Nanobody substitutions at the surface of Yersinia pestis Syd

This site on Protein Syd, from Yersinia pestis bv. Antiqua, asks a binder to cover a hydrophobic patch while satisfying a rim of mixed charge. Phenylalanine, leucine and methionine side chains lie between acidic loops and a helical stretch bearing both arginines and carboxylates. Burying the nonpolar surface is generally favorable, but charged groups that lose their water in the process need new partners.

Target sequence: MDLNISTALRSFTQRYIDLWQQQTGHLPASKELYGVPSPCIVETGEDQVFWQPQAFLPEATLTNIERALEIQLHPDIHDFYTQQYAGDMMADLGNHRFTLLQVWSEDDFIRLQENLIGHLVTQKRLKLSPTLFLATTSSEMTMASLCNVSGNVVLEQFGSDKRTLLASTLSHFLDALRPVLPE

Starting nanobody: EVQLVESGGGVVQPGGSLRLSCAASGFTLSKYTTYWYRQAAGIERELIASISPDGKTDYVDSVKGRFTISRDNSENTMYLQMNSLRAEDTGLYYCAKRDKYYRYPAPYNISAFGVWGQGTLVTVSS

In silico complex, binder last:
């Protein structure tokens, strides 16, 4: 049996933290999250925050999206976004560099839901099959996403029906990621 | 206090060109990713281009090769050069600034933006 999403995500998060400790001597740091409140913050530096993962709200779900859009979301996305509060985590998969998205705070969970709704509504309007974003790239138009029906992880571009297979499952995708420090 | 003001819209024939401006006040434009959106009649606003703080640009497929986004930091102004205009480019064009609290992909969701301009109308007709 393959690792479930919770186990795979927890394993990757620990590898990310270990990389930071080994190479810098401290917990993960973020300049982009400086000034953005979160329970994850351990210390605030001059221009960055140092963070660690925190337990997610036990009763929070994505069922509001399913009700609002009359759609069933792939179960893997529920597990992916409701396991922890954490900062975004940079990683490589082959020659691709991703920033894996996580929920930073309770307020951020609200923003995540709004963005997932907007993503799905727009895809329906464009007659694209539904995906659920997982990670960003250096391009604002390109992302790694979970196919809602198949559970495949694909690389996609905004407004395009062209999708490149990255992994057959989300757990395989997470297991294959190699953590990278931001530059 | 924080404002974005679009200008430069007008009426142009197909194949023509226009340059739009987005003047920012109350914040430093180059510290944020900023965006151009357009809205055709009866359609929700759609992303067309973005420019990051370090000057990296991105475009949707329908405008690639025809539109160029740029920024003049000394004038705190962002531009959209639109060439080879088509009838389907007709609409209200808005500039927007990403709210720093929104870390998720923005191209599909306008609620990620805290500040919008009033829009400038571009009409492409023969």
């Amino acid at each position: 049996m393959d690792l479930n999403i919770s186990t795979a995500l927890r394993s990757f998060t620990q590898r990310y933290i270990d990389l930071w400790q080994q190479q810098t001597g401290h917990l993960p740091a973020s300049k982009e999250l400086y000034g953005v409140p979160s329970p994850c913050i351990v210390e605030t530096g001059e221009d960055q925050v140092f963070w660690q993962p925190q337990a997610f709200l036990p009763e929070a779900t994505l069922t509001n999206i399913e009700r609002a859009l009359e759609i069933q979301l792939h179960p893997d996305i529920h597990d992916f976004y409701t396991q922890q509060y954490a900062g975004d985590m940079m990683a490589d998969l082959g020659n691709h560099r991703f920033t894996l998205l996580q929920v930073w705070s309770e307020d951020d969970f609200i923003r995540l839901q709004e963005n997932l709704i907007g993503h799905l509504v727009t895809q329906k309007r464009l007659k694209l099959s539904p995906t659920l974003f997982l990670a960003t790239t250096s391009s604002e138009m390109t992302m790694a996403s979970l196919c809602n029906v198949s559970g495949n992880v694909v690389l996609e571009q905004f407004g395009s029906d062209k999708r490149t297979l990255l992994a057959s499952t989300l757990s395989h995708f997470l297991d294959a990621l190699r953590p990278v420090l931001p530059e | 206090e924080v404002q974005l003001v679009e200008s430069g819209g007008g009426v142009v024939q197909p194949g023509g060109s226009l340059r739009l401006s987005c003047a920012a006040s109350g914040f430093t434009l180059s510290k944020y990713t900023t965006y151009w959106y357009r809205q055709a009649a009866g359609i929700e606003r759609e992303l067309i281009a973005s420019i990051s703080p370090d000057g990296k640009t991105d475009y949707v497929d329908s405008v690639k090769g025809r539109f160029t986004i740029s920024r003049d930091n000394s004038e705190n102004t962002m531009y959209l050069q639109m060439n080879s205009l088509r009838a389907e480019d007709t609409g209200l064009y808005y500039c927007a600034k990403r709210d720093k609290y929104y870390r998720y992909p923005a191209p599909y969701n306008i609620s990620a933006f805290g500040v919008w301009g009033q829009g400038t109308l571009v009409t492409v007709s023969s």

All structures and changes in binding described here are computed predictions, unconfirmed by measurement. Numbering is sequential along each chain, with no antibody scheme. Target residues are labelled Syd, and all others belong to the nanobody.

In the starting model, CDR3 covers the hydrophobic patch with Tyr104, Pro105, Pro107 and Tyr108, while Tyr35, Asp58 and Arg98 meet the loop around Syd Glu140. Each mutant is made from the running best, initially this design, and compared with it.

1. Tyr102Glu, in CDR3, gives a slight predicted gain. The tyrosine rests against Syd Arg111 and hydrogen-bonds to Syd Glu114, whereas the glutamate only grazes Syd Arg111 and Asn115. An acid may suit the nearby arginine, but these sparse contacts do not establish a cause. The mutant becomes the running best.

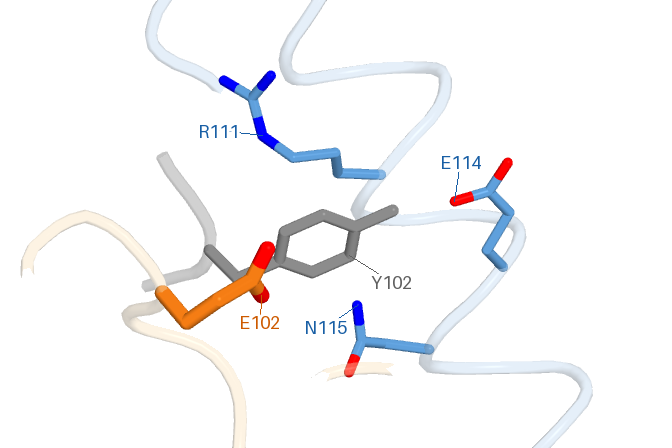
Tyr102Glu beside Syd Arg111, Glu114 and Asn115, with the old side chain gray, the new one orange and target residues blue. Throughout, dashed lines are the polar contacts of just the one model drawn; only those that persist from model to model count as bonds in the text.

2. With Tyr35Asn in CDR1 and Arg103Asn in CDR3, computed binding goes down. Asn35 keeps the hydrogen bond to Syd Glu140 but lacks the ring's packing. Arg103 forms salt bridges with Syd Asp88 and Asp108 and a hydrogen bond to the backbone of Syd Gln102, all of which the short, neutral asparagine gives up. The lost charge pairing is a likely cause, though neither substitution is tested alone. Both are dropped.

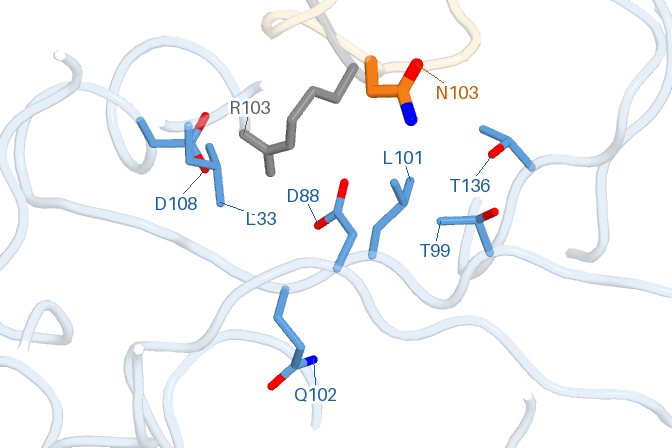
Arg103Asn among Syd residues including Asp88, Gln102 and Asp108.

3. Asp99Glu, Tyr101Asn, Pro107Ala and Ser111Leu, all in CDR3, make a slightly better predicted binder. Leu111 reaches Syd Gly118, where the lack of a side chain leaves room on the helix; the serine has no lasting contact. Asn101 surrenders the tyrosine's packing against Syd Glu32 and Val36 and its hydrogen bond to the backbone of Syd Tyr34. Ala107 meets Syd Phe158 as proline does, and position 99 has no steady partner in either form. Elsewhere, framework Asp61 gains a hydrogen bond to Syd Gln157. The credit cannot be divided, and all four carry forward.

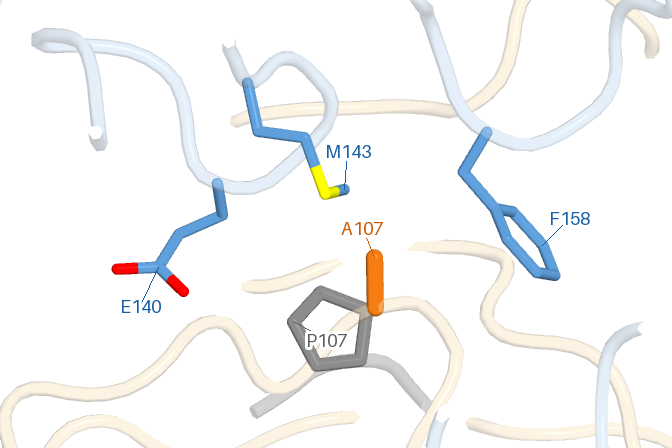
Pro107Ala with Syd Glu140, Met143 and Phe158.

4. Glu102Tyr restores the original residue and leaves computed binding about the same. In the running best, Glu102 now forms a salt bridge with Syd Arg111 and a hydrogen bond to Syd Asn115. Tyrosine loses the bridge but both bonds to and leans against that asparagine, apparently an even trade in this background. Glu102 stays.

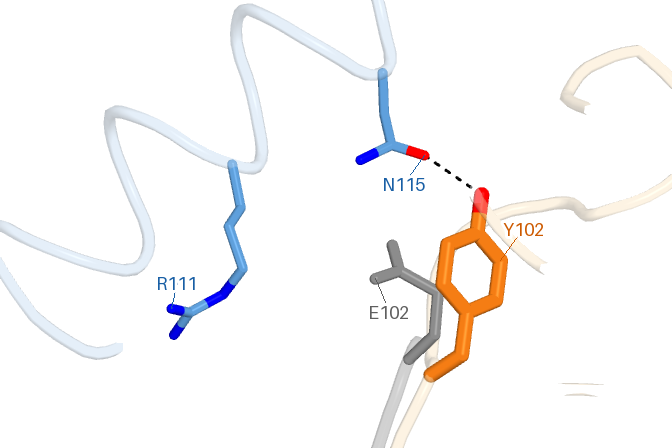
Glu102Tyr next to Syd Arg111 and Asn115.

5. The CDR3 substitutions Arg98Lys, Tyr108Trp and Asn109Arg produce a predicted loss. Lys98 preserves the salt bridge to Syd Glu140. Trp108 still touches Syd His119, Met143 and Phe158 and adds Syd Glu156, but loses the tyrosine's contacts with Syd Thr122, Gln123, Leu126 and Leu128. Arg109 exchanges hydrogen bonding to Syd Asn115 for a bond to Syd Thr122 and brings positive charge close to Syd Arg125, whose salt bridge with framework Glu44 disappears. Poorer ring fit and charge repulsion could each contribute. None is kept.

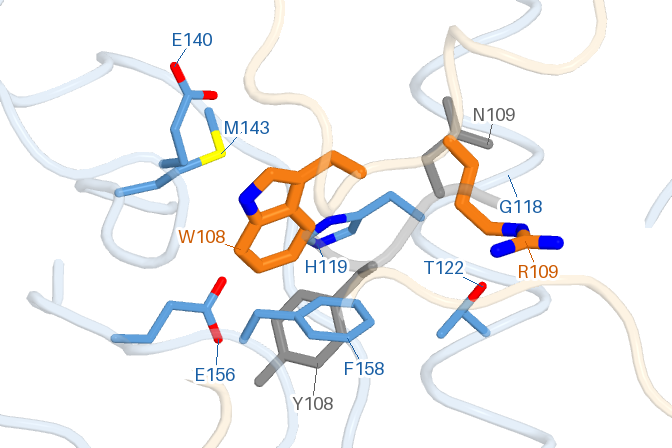
Tyr108Trp and Asn109Arg amid Syd residues including Gly118, His119, Thr122 and Phe158.

6. Combining Asp58Tyr in CDR2 with Glu102Leu, Pro105Lys and Leu111Ser in CDR3 yields a far poorer predicted binder. The mutant cannot be placed reliably on Syd, so only the old contacts are informative. Asp58 hydrogen-bonds to Syd Ser139 and the backbone of Syd Glu140, while Pro105 nestles against Syd Leu101, Phe133, Thr136 and Met143. Burying lysine on that largely nonpolar surface is plausibly costly, as is replacing a compact acid with a bulky ring. The contacts of Glu102 and Leu111 are also at stake, so blame remains shared. The running best stands.

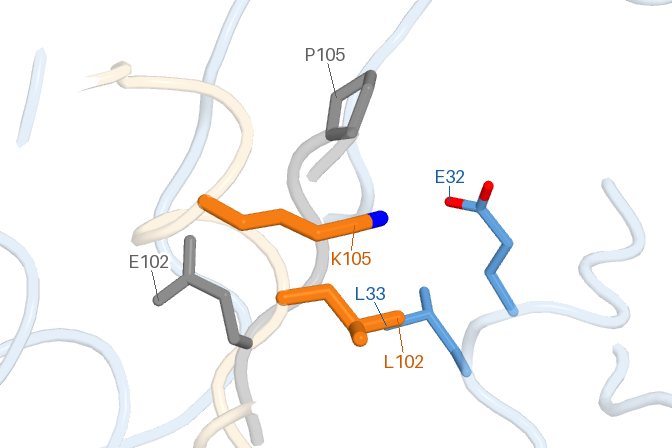
Pro105Lys and Glu102Leu near Syd Glu32 and Leu33, with the previous binder superimposed on the new pose.

7. Pairing Glu102Tyr with Ala112Gly in CDR3 makes no appreciable difference to predicted binding. Tyrosine again keeps a hydrogen bond to Syd Asn115 while forfeiting the bridge to Syd Arg111. Glycine removes a methyl group that only brushes Syd Asn115, so there is probably little to lose there. Neither is adopted from this mutant.

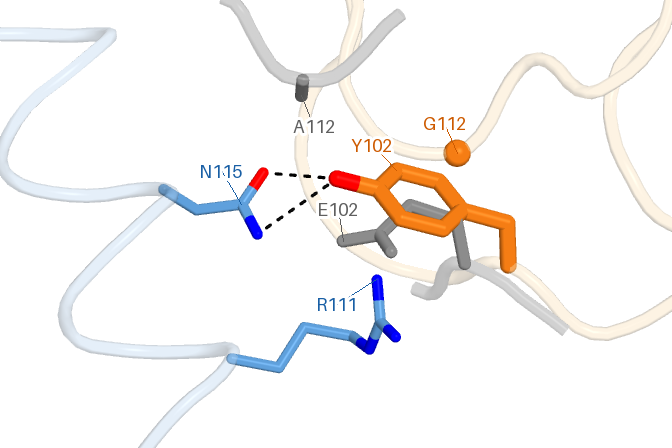
Glu102Tyr and Ala112Gly with Syd Arg111 and Asn115.

8. With Lys31Asp in CDR1 and Ser52Lys in CDR2, computed binding goes up. Position 31 makes no stable contact before or after. Ser52 makes none either, but the longer lysine lies along Syd Glu140 and hydrogen-bonds to the backbone of Syd Ser138, as Lys56 loses its own bond there. A long cationic side chain beside this acidic loop is a plausible explanation, although an indirect effect of Asp31 cannot be excluded. Both join the running best.

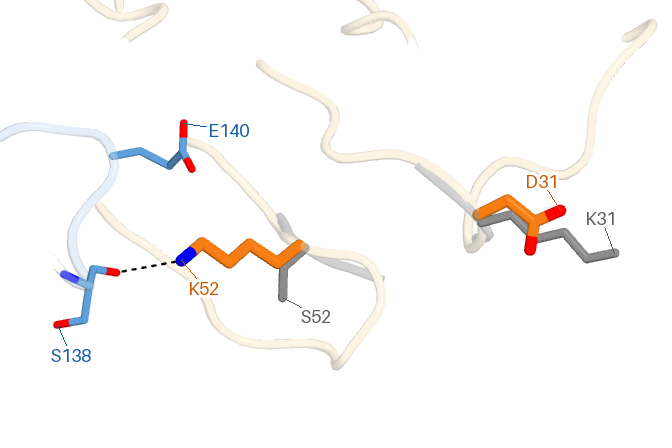
Ser52Lys and Lys31Asp, shown with Syd Ser138 and Glu140.

9. Ala107Pro, a reversion in CDR3, leaves predicted binding essentially level. Proline adds Syd Met141 and Met143 to alanine's contact with Syd Phe158, while Asn109 loses its packing against Syd Gly118. Either small nonpolar residue seems adequate here, and touching more of the target need not help. Ala107 remains.

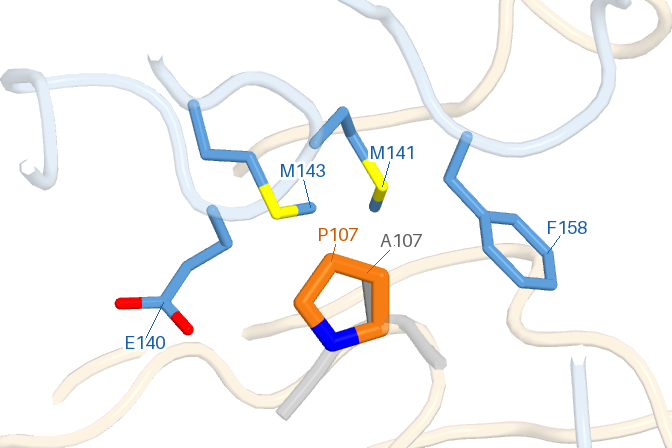
Ala107Pro beside Syd Glu140, Met141, Met143 and Phe158.

10. Thr33Asn, in CDR1, gives neither a predicted gain nor a loss. Both side chains merely skim Syd Glu140, which suggests a peripheral position that accepts either small polar residue. Thr33 is retained.

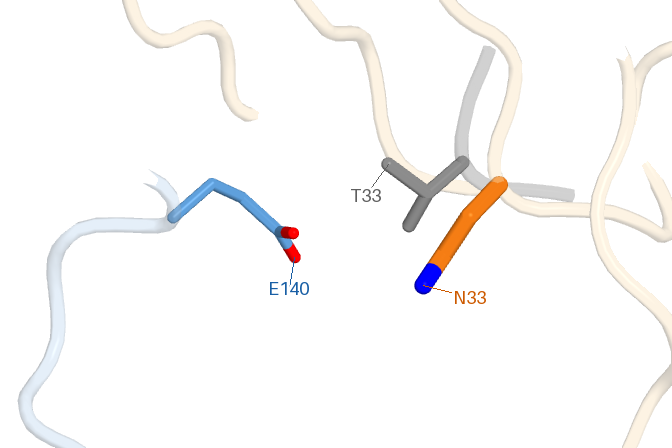
Thr33Asn near Syd Glu140.

11. Ile110Thr, Ala112Gly and Phe113Leu, late in CDR3, bring a slight predicted gain. Thr110 loses isoleucine's faint contact with Syd Thr122 and Arg125, position 112 shifts from grazing Syd Asn115 to grazing Syd Arg111, and position 113 has no steady partner. Elsewhere, Tyr108 gains a hydrogen bond to the backbone of Syd Gly159, and the bridge from Glu102 to Syd Arg111, which varies between models, returns. Glu44 loses its bridge to Syd Arg125. The substituted residues' own contacts do not explain the gain, and the loop may simply settle differently. All three carry forward.

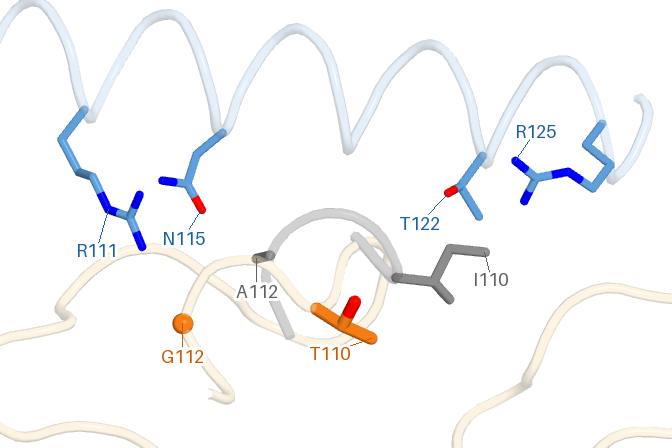
Ile110Thr and Ala112Gly with Syd Arg111, Asn115, Thr122 and Arg125.

12. Asp58Leu in CDR2, together with Pro105Tyr and Asn109Gln in CDR3, sends computed binding sharply down. No trustworthy arrangement of the complex emerges. Leucine cannot reproduce the side-chain hydrogen bonding of Asp58, tyrosine may be too large for proline's place against Syd Phe133, Thr136 and Met143, and glutamine may overshoot the bond from Asn109 to Syd Asn115. This mutant and the sixth both alter positions 58 and 105, which casts suspicion on the pair without separating them. The substitutions are discarded.

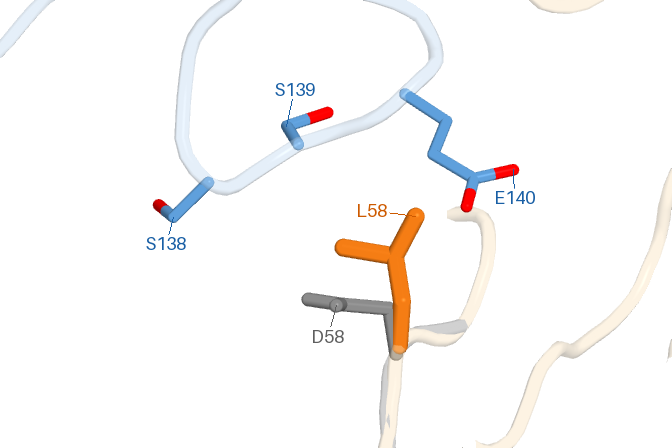
Asp58Leu near Syd Ser138, Ser139 and Glu140, with the previous binder overlaid on the new pose.

13. Gly114Asp, near the end of CDR3, makes a slightly better predicted binder. Neither residue holds a contact with the target, but Glu99 gains a salt bridge to Syd Arg111. The benefit therefore appears indirect, perhaps arising from loop conformation or from added negative charge. Asp114 enters the running best.

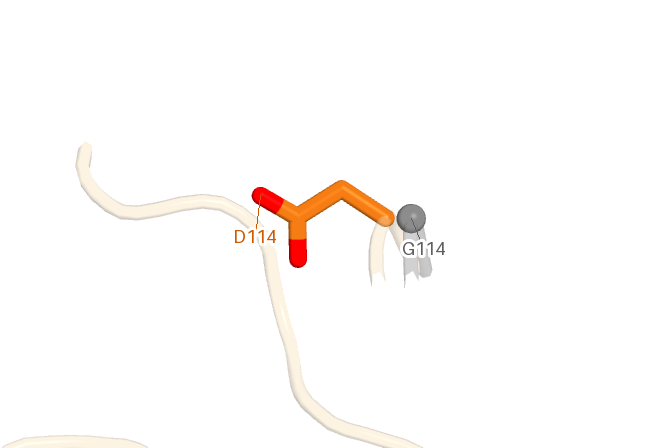
Gly114Asp, with no Syd residue near enough to be drawn.

14. After Glu99Lys, Glu102Tyr and Leu111Asn in CDR3, computed binding is about unchanged. Positions 99 and 102 lose their salt bridges to Syd Arg111, and position 111 loses its backbone hydrogen bond to that arginine and its packing against Syd Glu114 and Asn115. In exchange, Tyr102 hydrogen-bonds to Syd Asn115 and Asn111 to the backbone of Syd Glu114, while Tyr104 and Asn109 gain bonds to the helix backbone. Neutral hydrogen bonds may thus compensate for charge pairs on this rim. The running best is kept.

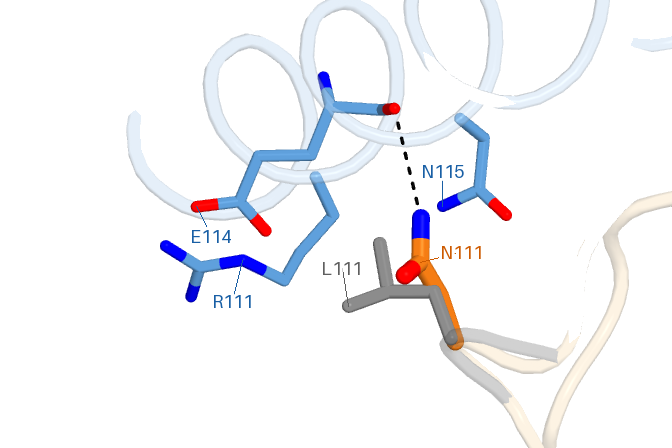
Leu111Asn alongside Syd Arg111, Glu114 and Asn115.

The thirteenth mutant is the best overall and a far better predicted binder than the start, through mostly slight steps. It carries Lys31Asp, Ser52Lys, Asp99Glu, Tyr101Asn, Tyr102Glu, Pro107Ala, Ile110Thr, Ser111Leu, Ala112Gly, Phe113Leu and Gly114Asp.

Final nanobody: EVQLVESGGGVVQPGGSLRLSCAASGFTLSDYTTYWYRQAAGIERELIASIKPDGKTDYVDSVKGRFTISRDNSENTMYLQMNSLRAEDTGLYYCAKREKNERYPAAYNTLGLDVWGQGTLVTVSS

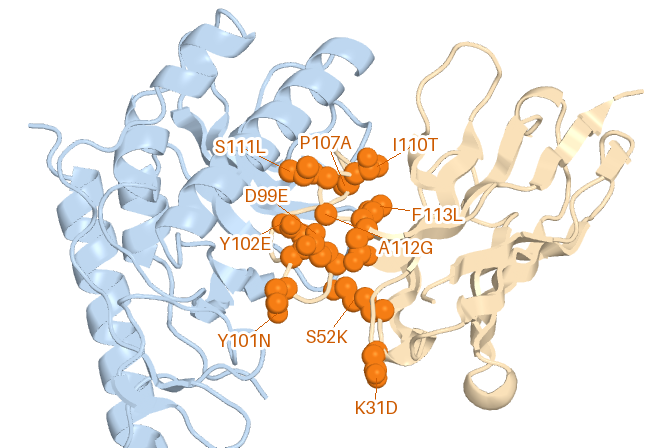
The whole final complex, with Syd pale blue, the nanobody pale orange and side chains that differ from the start as orange spheres.

The predictions favor preserving the CDR3 core. Compact, nonpolar Pro105 fits against Syd Phe133 and Met143, Tyr108 spans the helix and Syd Phe158, and Arg103 pairs with Syd Asp88 and Asp108. Tyr104 covers Syd Leu101, Leu112 and Phe133, although no substitution tests it. Around Syd Glu140, the models favor hydrogen bonding from Tyr35 and Asp58 and long cationic side chains at 52 and 98.

The edges allow more choice: glutamate or tyrosine at 102, alanine or proline at 107, and threonine or asparagine at 33, with a slight predicted advantage for aspartate at 114. The warnings all come from combined substitutions, so each is provisional. The predictions favor avoiding charge or bulk at 105, hydrophobic or aromatic residues at 58, short neutral replacements at 35 and 103, a larger ring at 108, and positive charge at 109 beside Syd Arg125.